# Mutational analysis of a minibinder against peptide-methionine (R)-S-oxide reductase

The binder covers an acidic helix, neighbouring loops and several strand residues of peptide-methionine (R)-S-oxide reductase from Rhodobacterales. All structures are predicted, and every binding outcome is computed from them rather than measured.

Target sequence: MSTLSRRAVLSGSALALPALAANRSMAASTDPFTFEVTRDDTAWRALLGDDVFGIMREGKTEAKYASPLTEETRDGDYCCKGCELTLYTGRWKRSVDKGYVFFAQSEPDAMLMSIDQAIPDDAVKATADERRILDDSAAIEVHCRRCGSHIGHILIVDGALLHCSNGTALEFQPSDT

Starting binder, 63 residues: MSEETKELLKFALDVIMRLSKNPGFSEVLLEGMMINFVIRHFGRPPTEEELEFIKEIVKKKLQ

Predicted structure:
């Protein structure tokens, strides 16, 4: 319910509130967020297998060179293994010999981001110095916008700001044309 | 690089690995987080000596 409802005027209390009908986009903004593609954990494990589930749904990082996509050079699409959304294309791929799959840019609207190591004050007991270290070391995590799966991080690698992505979270589809 | 800086970098890495909510670290992620720490703590990028030391201690932690 919009904060401008007639009931809110009364206090809790609602004395009188406006119309608003609040426009439908505002009302929609109060609905619980859900990803376009959702599955329970059993279904995700059946689709991905245990190792890829650990990466994509639990945020683990693959072993170095686990994916043959580290060496992929053809034109094509790198799609989310969980939902097939195109996340990257080959034109953005960068050759960095560190055992993961690197891109300078994602496709428009492909990613959601979070601050990795952003820890709520009540989640862990840390001294002020320890908290400062966590804040200073924080990295950006990227997820597939469509299904929420963990893809990797944005980091400075060899002096460039790149997506460092788990290749086992990606399915490569070469260009046929 | 001073011994004081070496001890600070070791402590920072220990804090990151012990207290972060990351469910698993890669060498690239830890190096990147340590580089972020140096930049934000010292207001400058790591020196070549500091970067090599970071790589060394990260590799040891991941064995």
């Amino acid at each position: 319910m919009s904060t401008l409802s007639r009931r809110a005027v009364l206090s809790g209390s609602a004395l009188a509130l406006p119309a608003l009908a609040a426009n439908r986009s505002m009302a929609a903004s109060t609905d619980p967020f859900t990803f376009e593609v959702t599955r329970d954990d059993t279904a995700w494990r059946a689709l991905l297998g245990d190792d890829v589930f650990g990466i994509m749904r639990e945020g683990k990082t693959e072993a170095k060179y686990a994916s043959p996509l580290t060496e992929e050079t053809r034109d094509g699409d790198y799609c989310c293994k969980g939902c097939e959304l195109t996340l990257y294309t080959g034109r953005w791929k960068r050759s960095v010999d560190k055992g993961y799959v690197f891109f300078a840019q994602s496709e428009p609207d492909a990613m959601l981001m979070s601050i990795d190591q952003a820890i709520p004050d009540d989640a862990v007991k840390a001294t002020a110095d320890e908290r400062r270290i966590l804040d200073d070391s924080a990295a950006i995590e990227v997820h597939c916008r469509r299904c929420g799966s963990h893809i990797g991080h944005i980091l400075i690698v060899d002096g460039a700001l790149l997506h460092c992505s788990n290749g086992t979270a990606l399915e490569f589809q070469p260009s046929d044309t | 690089m001073s011994e004081e800086t070496k001890e600070l970098l070791k402590f920072a890495l220990d804090v990151i690995m012990r207290l972060s909510k990351n469910p698993g670290f890669s060498e690239v992620l830890l190096e990147g987080m340590m580089i972020n720490f140096v930049i934000r703590h010292f207001g400058r990028p790591p020196t070549e000596e500091e970067l090599e030391f970071i790589k060394e201690i990260v590799k040891k932690k991941l064995q």

Each design is compared with the reference, the best binder so far. Mutations always refer to the binder.

## Helix 1 and the following loop

Upon p.Ala12Leu + p.Leu19Arg + p.Glu27Asp, the complex is predicted to form less readily. In helix 1, Leu12 still meets target Ile133, while Arg19 loses target Val124 but gains a salt bridge to Glu130. Asp27, in helix 2, keeps the bridge to target Lys64. These contacts do not explain the decline.

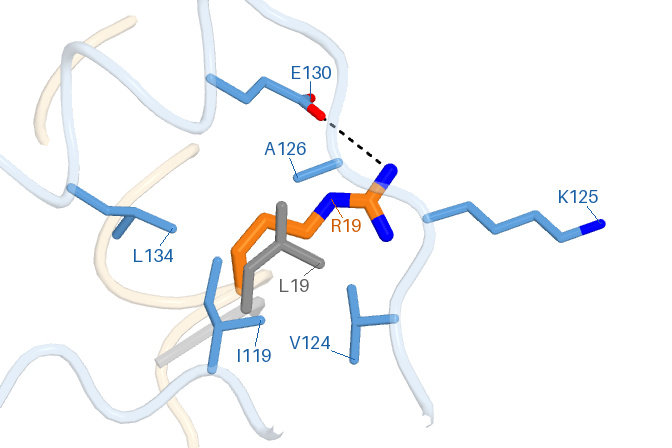
p.Leu19Arg near target Val124, Glu130 and Leu134, with the old side chain gray, the new one orange and target residues blue. Only one of the repeated predictions is pictured each time, with dashes for its possible hydrogen bonds; the text goes by what most predictions agree on, which may be fewer bonds.

If p.Phe25Gln + p.Glu27Arg + p.Met33Thr were made, binding would probably be severely compromised. The model cannot place this binder reliably. Loop residue Phe25 has no stable target contact in the reference, but Glu27 pairs with target Lys64 and Met33 lies against target Gln117 and Ser137. Charge reversal and a shorter side chain could both contribute.

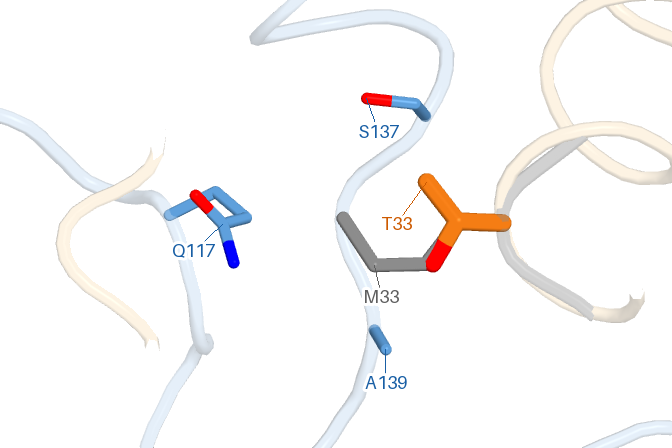
p.Met33Thr, laid onto the earlier pose, with target Gln117, Ser137 and Ala139.

Carrying p.Val15Ile + p.Phe42Leu, the binder is probably stronger than the reference. Ile15 touches the same target residues as valine (Glu130, Ile133 and Leu134), and position 42 in helix 2 still makes no lasting contact. Binder His41 gains a hydrogen bond to target Asp136, while Ala12 loses target Ile133. Neither mutation can be credited alone, and both carry forward.

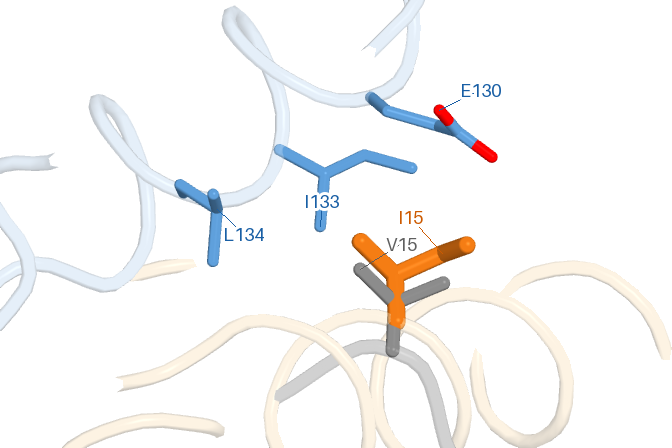
p.Val15Ile with target Glu130, Ile133 and Leu134.

The next design, p.Ile16Tyr + p.Ser26Tyr, is predicted to bind far more weakly, and its placement is uncertain. In the reference, Ile16 rests against target Ser137 and loop residue Ser26 against target Thr61. Either site may lack room for an aromatic ring.

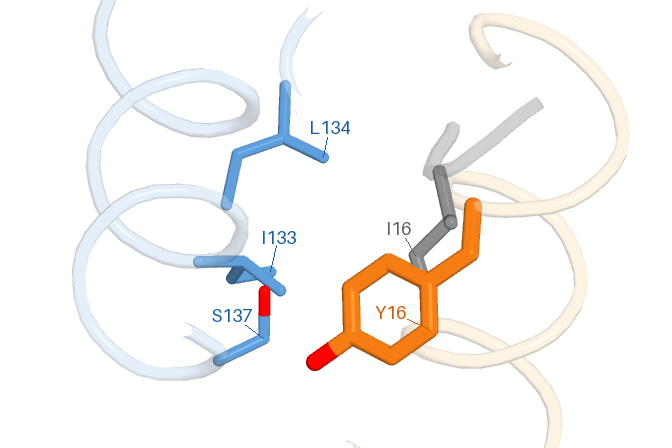
p.Ile16Tyr with target Ile133, Leu134 and Ser137.

## Helix 2 and the preceding loop

Against the reference, the modelled binding of p.Asn36Thr is judged far worse. Thr36 stays against target Ser137 but loses the hydrogen bond to the backbone of target Ala138. Binder Arg40 also loses its bonds to the Asp136 and Ala138 backbone, despite added packing elsewhere. The asparagine amide probably reaches this backbone where a short hydroxyl side chain cannot.

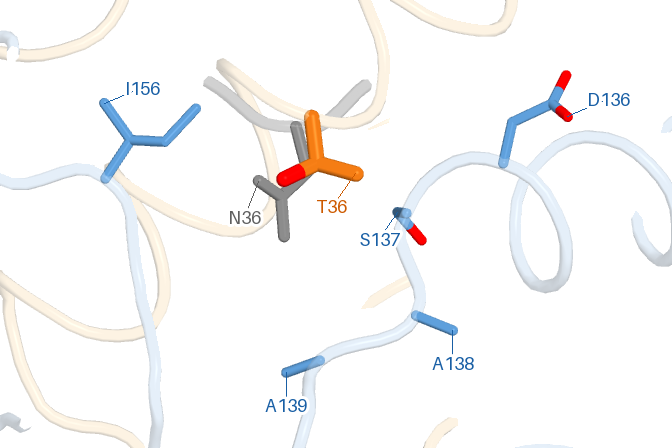
p.Asn36Thr with target Asp136, Ser137 and Ala138.

The p.Asn22Ser + p.Arg40Gln variant is expected to bind much less tightly. In the loop, Ser22 gives up the hydrogen bond to target Asp116. Gln40 still touches target Asp136 but no longer bonds to its backbone or that of Ala138. Both replacements are shorter and may fall out of reach; their effects are not separated.

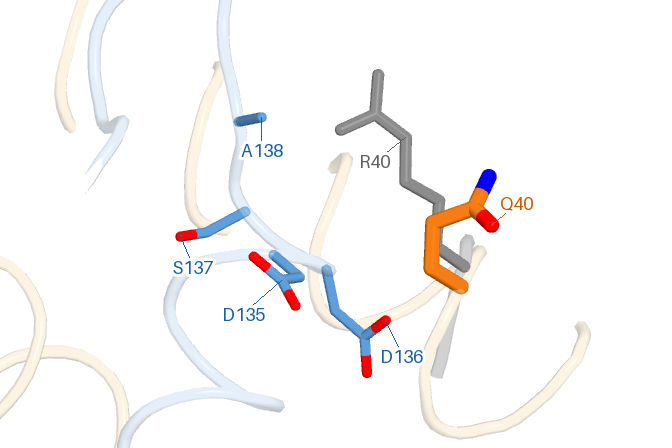
p.Arg40Gln with target Asp136, Ser137 and Ala138.

Upon p.Leu29Ile, the complex is predicted to form far less readily. Leucine contacts target strand residues His153 and Leu155, whereas isoleucine retains only His153. The loop's contacts also change: binder Gly24 gains a backbone bond to target Thr61, and Pro23 loses target Gly59. Because the two side chains are isomers, shape appears to matter beyond hydrophobicity.

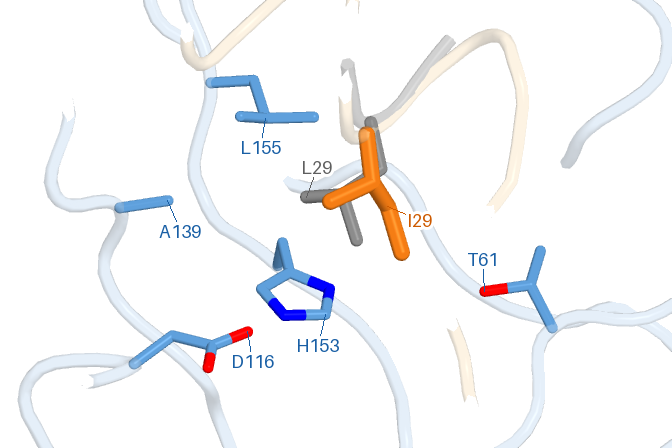
p.Leu29Ile with target Thr61, His153 and Leu155.

If p.Ile15Val + p.Ser20Asp + p.Asn22Gln were made, binding would probably improve. Ser20 only grazes target Gln117 and Leu134, whereas Asp20 lies against Gln117 and hydrogen-bonds to the Ala118 backbone. Gln22 bonds to the backbone of target Asp116. The restored Val15 keeps its partners, and Ala12 regains target Ile133. Firmer loop anchoring is a plausible cause, although no mutation is isolated. This design becomes the reference.

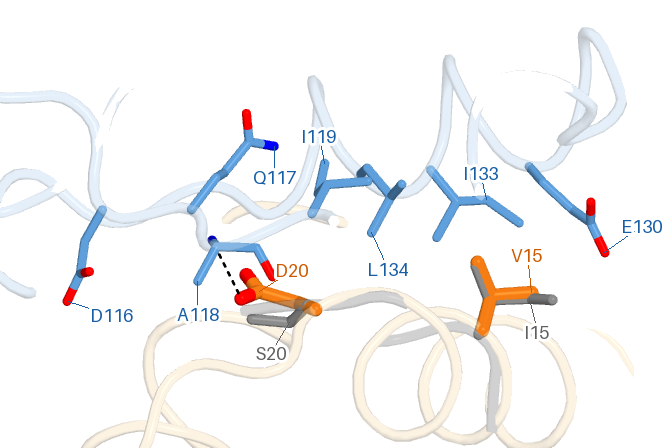
p.Ile15Val + p.Ser20Asp with target Gln117, Ala118, Ile133 and Leu134.

## The target helix and its flanks

Carrying p.Val15Ala + p.Val28Ile + p.Phe37Trp, the binder is probably much weaker. Ala15 keeps only target Ile133, losing Glu130 and Leu134. In helix 2, Ile28 adds target Val157 and Trp37 adds packing with target Asp136. However, binder Arg40 loses its bond to Ala138, and His41 loses its Arg132 contact and Asp136 bond. Underfilling at position 15 or crowding in helix 2 could be responsible.

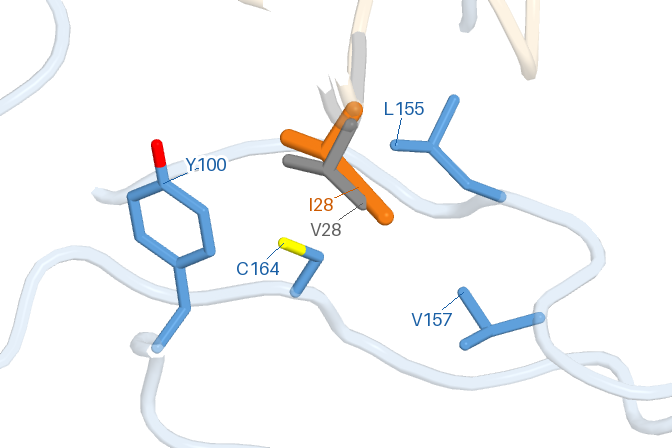
p.Val28Ile with target Tyr100, Val157 and Cys164.

The p.Phe11Lys design is predicted to bind more strongly than the reference. Like phenylalanine, lysine contacts target Ile133, while binder Ala12 loses that contact. A positive charge may suit nearby target Asp129 and Glu130, but no salt bridge appears, so this remains an inference. The mutation is retained.

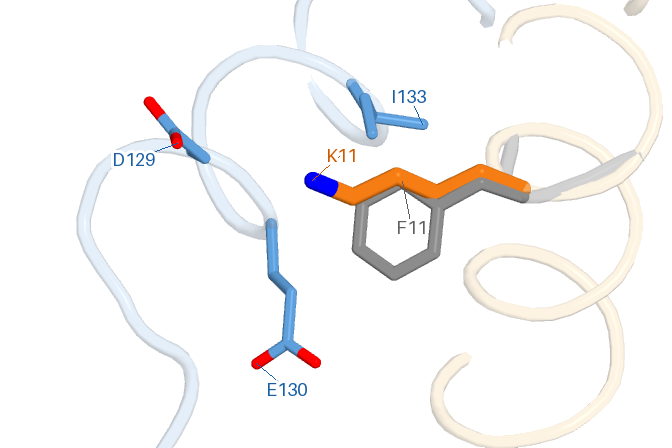
p.Phe11Lys with target Asp129, Glu130 and Ile133.

The modelled binding of p.Ala12Met + p.Pro23Val + p.Ile35Trp is judged far worse. Met12 meets target Ile133 more fully, and Val23 switches from target Gly59 to Lys60. Trp35, in helix 2, extends beyond target Ile156 to Asp158 and Gly159. Binder Lys55 gains a salt bridge to Asp158, while His41 loses packing with target Asp136. These mostly added contacts do not explain the result; removing proline may loosen the loop.

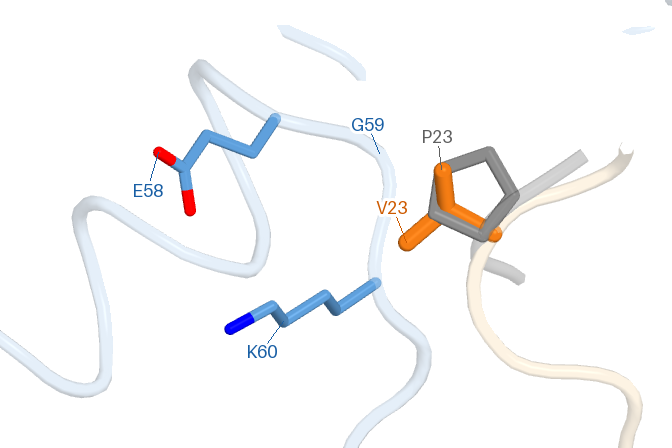
p.Pro23Val with target Glu58, Gly59 and Lys60.

The p.Leu19Tyr variant is expected to bind about as tightly as the reference. Tyrosine keeps target Glu130 and Leu134, adds Ala123 and Ala126, and hydrogen-bonds to Glu130. The site apparently accommodates a ring without benefiting from it, and Leu19 stays.

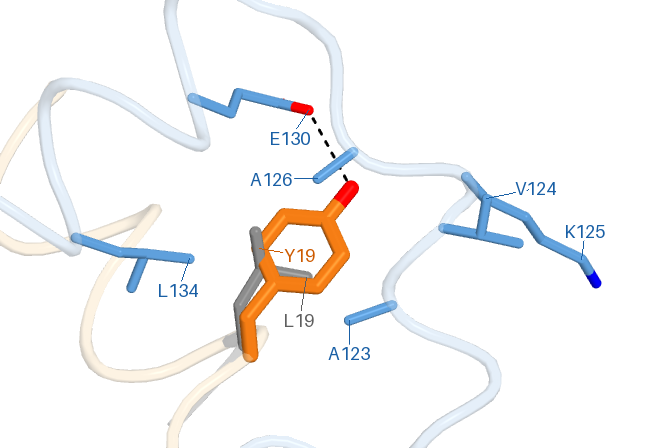
p.Leu19Tyr with target Ala123, Ala126, Glu130 and Leu134.

## The target strands and surrounding contacts

Upon p.Val28Tyr + p.Ile39Trp, the complex is predicted to form much less readily, and no dependable binding geometry emerges. In the reference, Val28 sits against target Tyr100 and Cys164, and Ile39, also in helix 2, only brushes target Ile156. One or both rings may prevent the helix from settling.

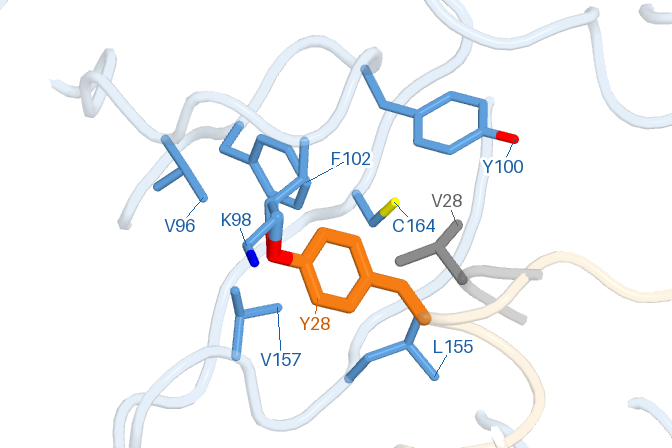
p.Val28Tyr with target Tyr100, Leu155 and Cys164.

If p.Leu29Asp were made, binding would probably be greatly compromised. Aspartate hydrogen-bonds to target Thr61 and His153 but forfeits leucine's packing against His153 and Leu155. Binder Gln22 and Arg40 also lose their bonds to the target backbone. As with isoleucine, the Leu155 contact disappears, suggesting that polar bonds cannot replace a fitted nonpolar side chain here.

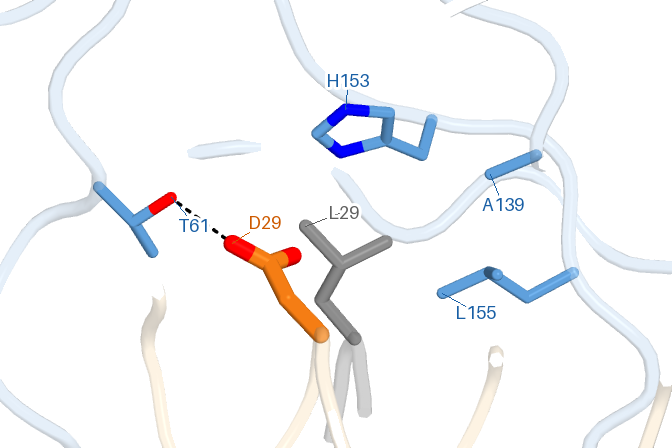
p.Leu29Asp with target Thr61, His153 and Leu155.

Carrying p.Ala12Arg + p.Lys55Met, the binder is probably far weaker. Arg12 contacts target Ile133, forms a salt bridge with Asp136 and hydrogen-bonds to Ser137. Met55, in helix 3, removes a like charge near target Lys98. Yet binder Phe37 loses Ile133 and its backbone bond with Asp136, and His41 loses target Arg132. Arginine may displace helix 2, though the mutations are not separated.

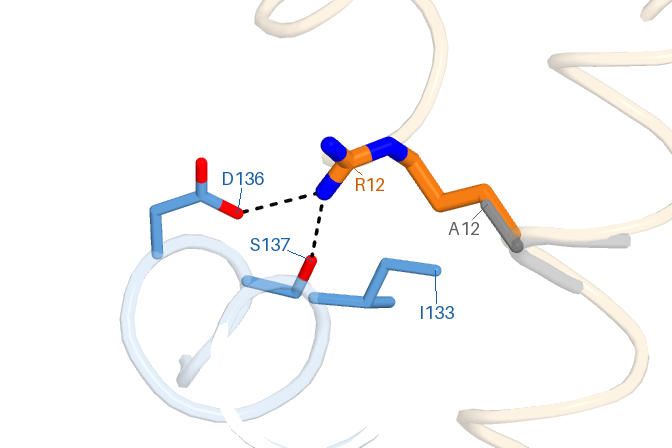
p.Ala12Arg with target Ile133, Asp136 and Ser137.

The p.Gly24His + p.Met33Asn + p.Asn36Ser design is predicted to bind much more weakly. His24 trades a backbone bond to target Thr61 for contact with Lys60 and a bond to the Glu58 backbone. Asn33 adds a bond to the target Ser137 backbone, but Ser36, like threonine earlier, loses Ala138. Binder Pro23 and Leu29 also lose target Gly59 and Leu155, respectively. Any of these losses may contribute.

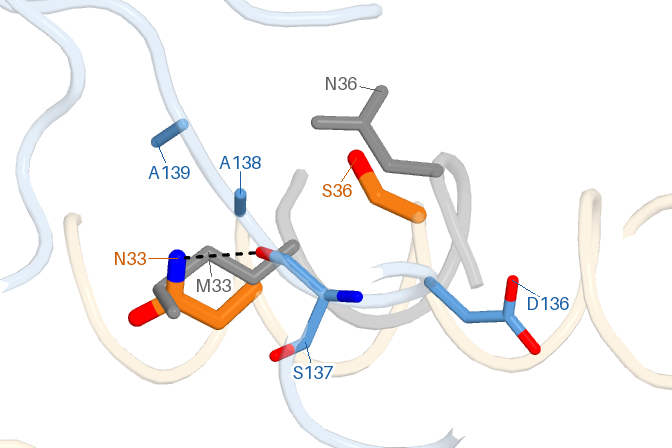
p.Met33Asn + p.Asn36Ser with target Ser137, Ala138 and Ala139.

## The complete interface

The best design is p.Phe11Lys + p.Ser20Asp + p.Asn22Gln + p.Phe42Leu relative to the start. Its predicted binding is far better than the starting binder's, and its interface is modelled with confidence.

Final binder: MSEETKELLKKALDVIMRLDKQPGFSEVLLEGMMINFVIRHLGRPPTEEELEFIKEIVKKKLQ

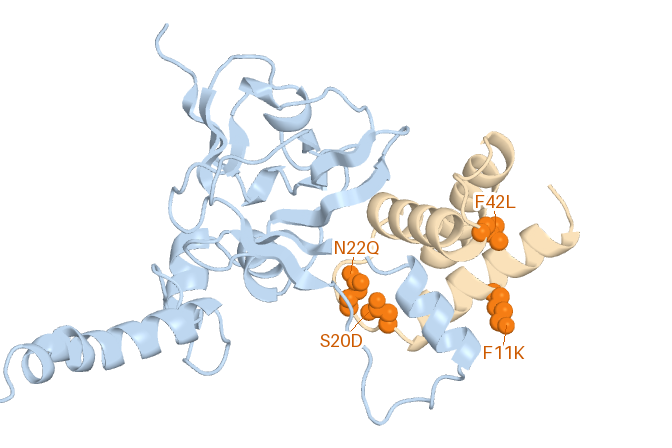
The final complex, with the target pale blue, the binder pale orange and side chains that differ from the start as orange spheres.

The predictions most clearly favor leucine at binder position 29, against target His153 and Leu155, and asparagine at 36, bonding to the target Ala138 backbone. Lysine is preferred to phenylalanine at 11, beside the acidic target helix, and position 19 accepts leucine or tyrosine.

Combined mutations give less direct support for Arg40, Asp20 and Gln22 as partners for the target backbone. They also favor keeping valine or isoleucine at 15 and Phe37 against the target helix, Val28 against target Tyr100 and Cys164, and Glu27 opposite target Lys64.

The predictions argue against shortening the polar side chains at 36 and 40 or altering Leu29. More tentatively, they disfavor enlarging Ala12, replacing Pro23 or Gly24, and introducing large rings at 16, 26, 28, 35 or 39. Overall, they favor preserving close packing and backbone hydrogen bonds over simply adding contacts.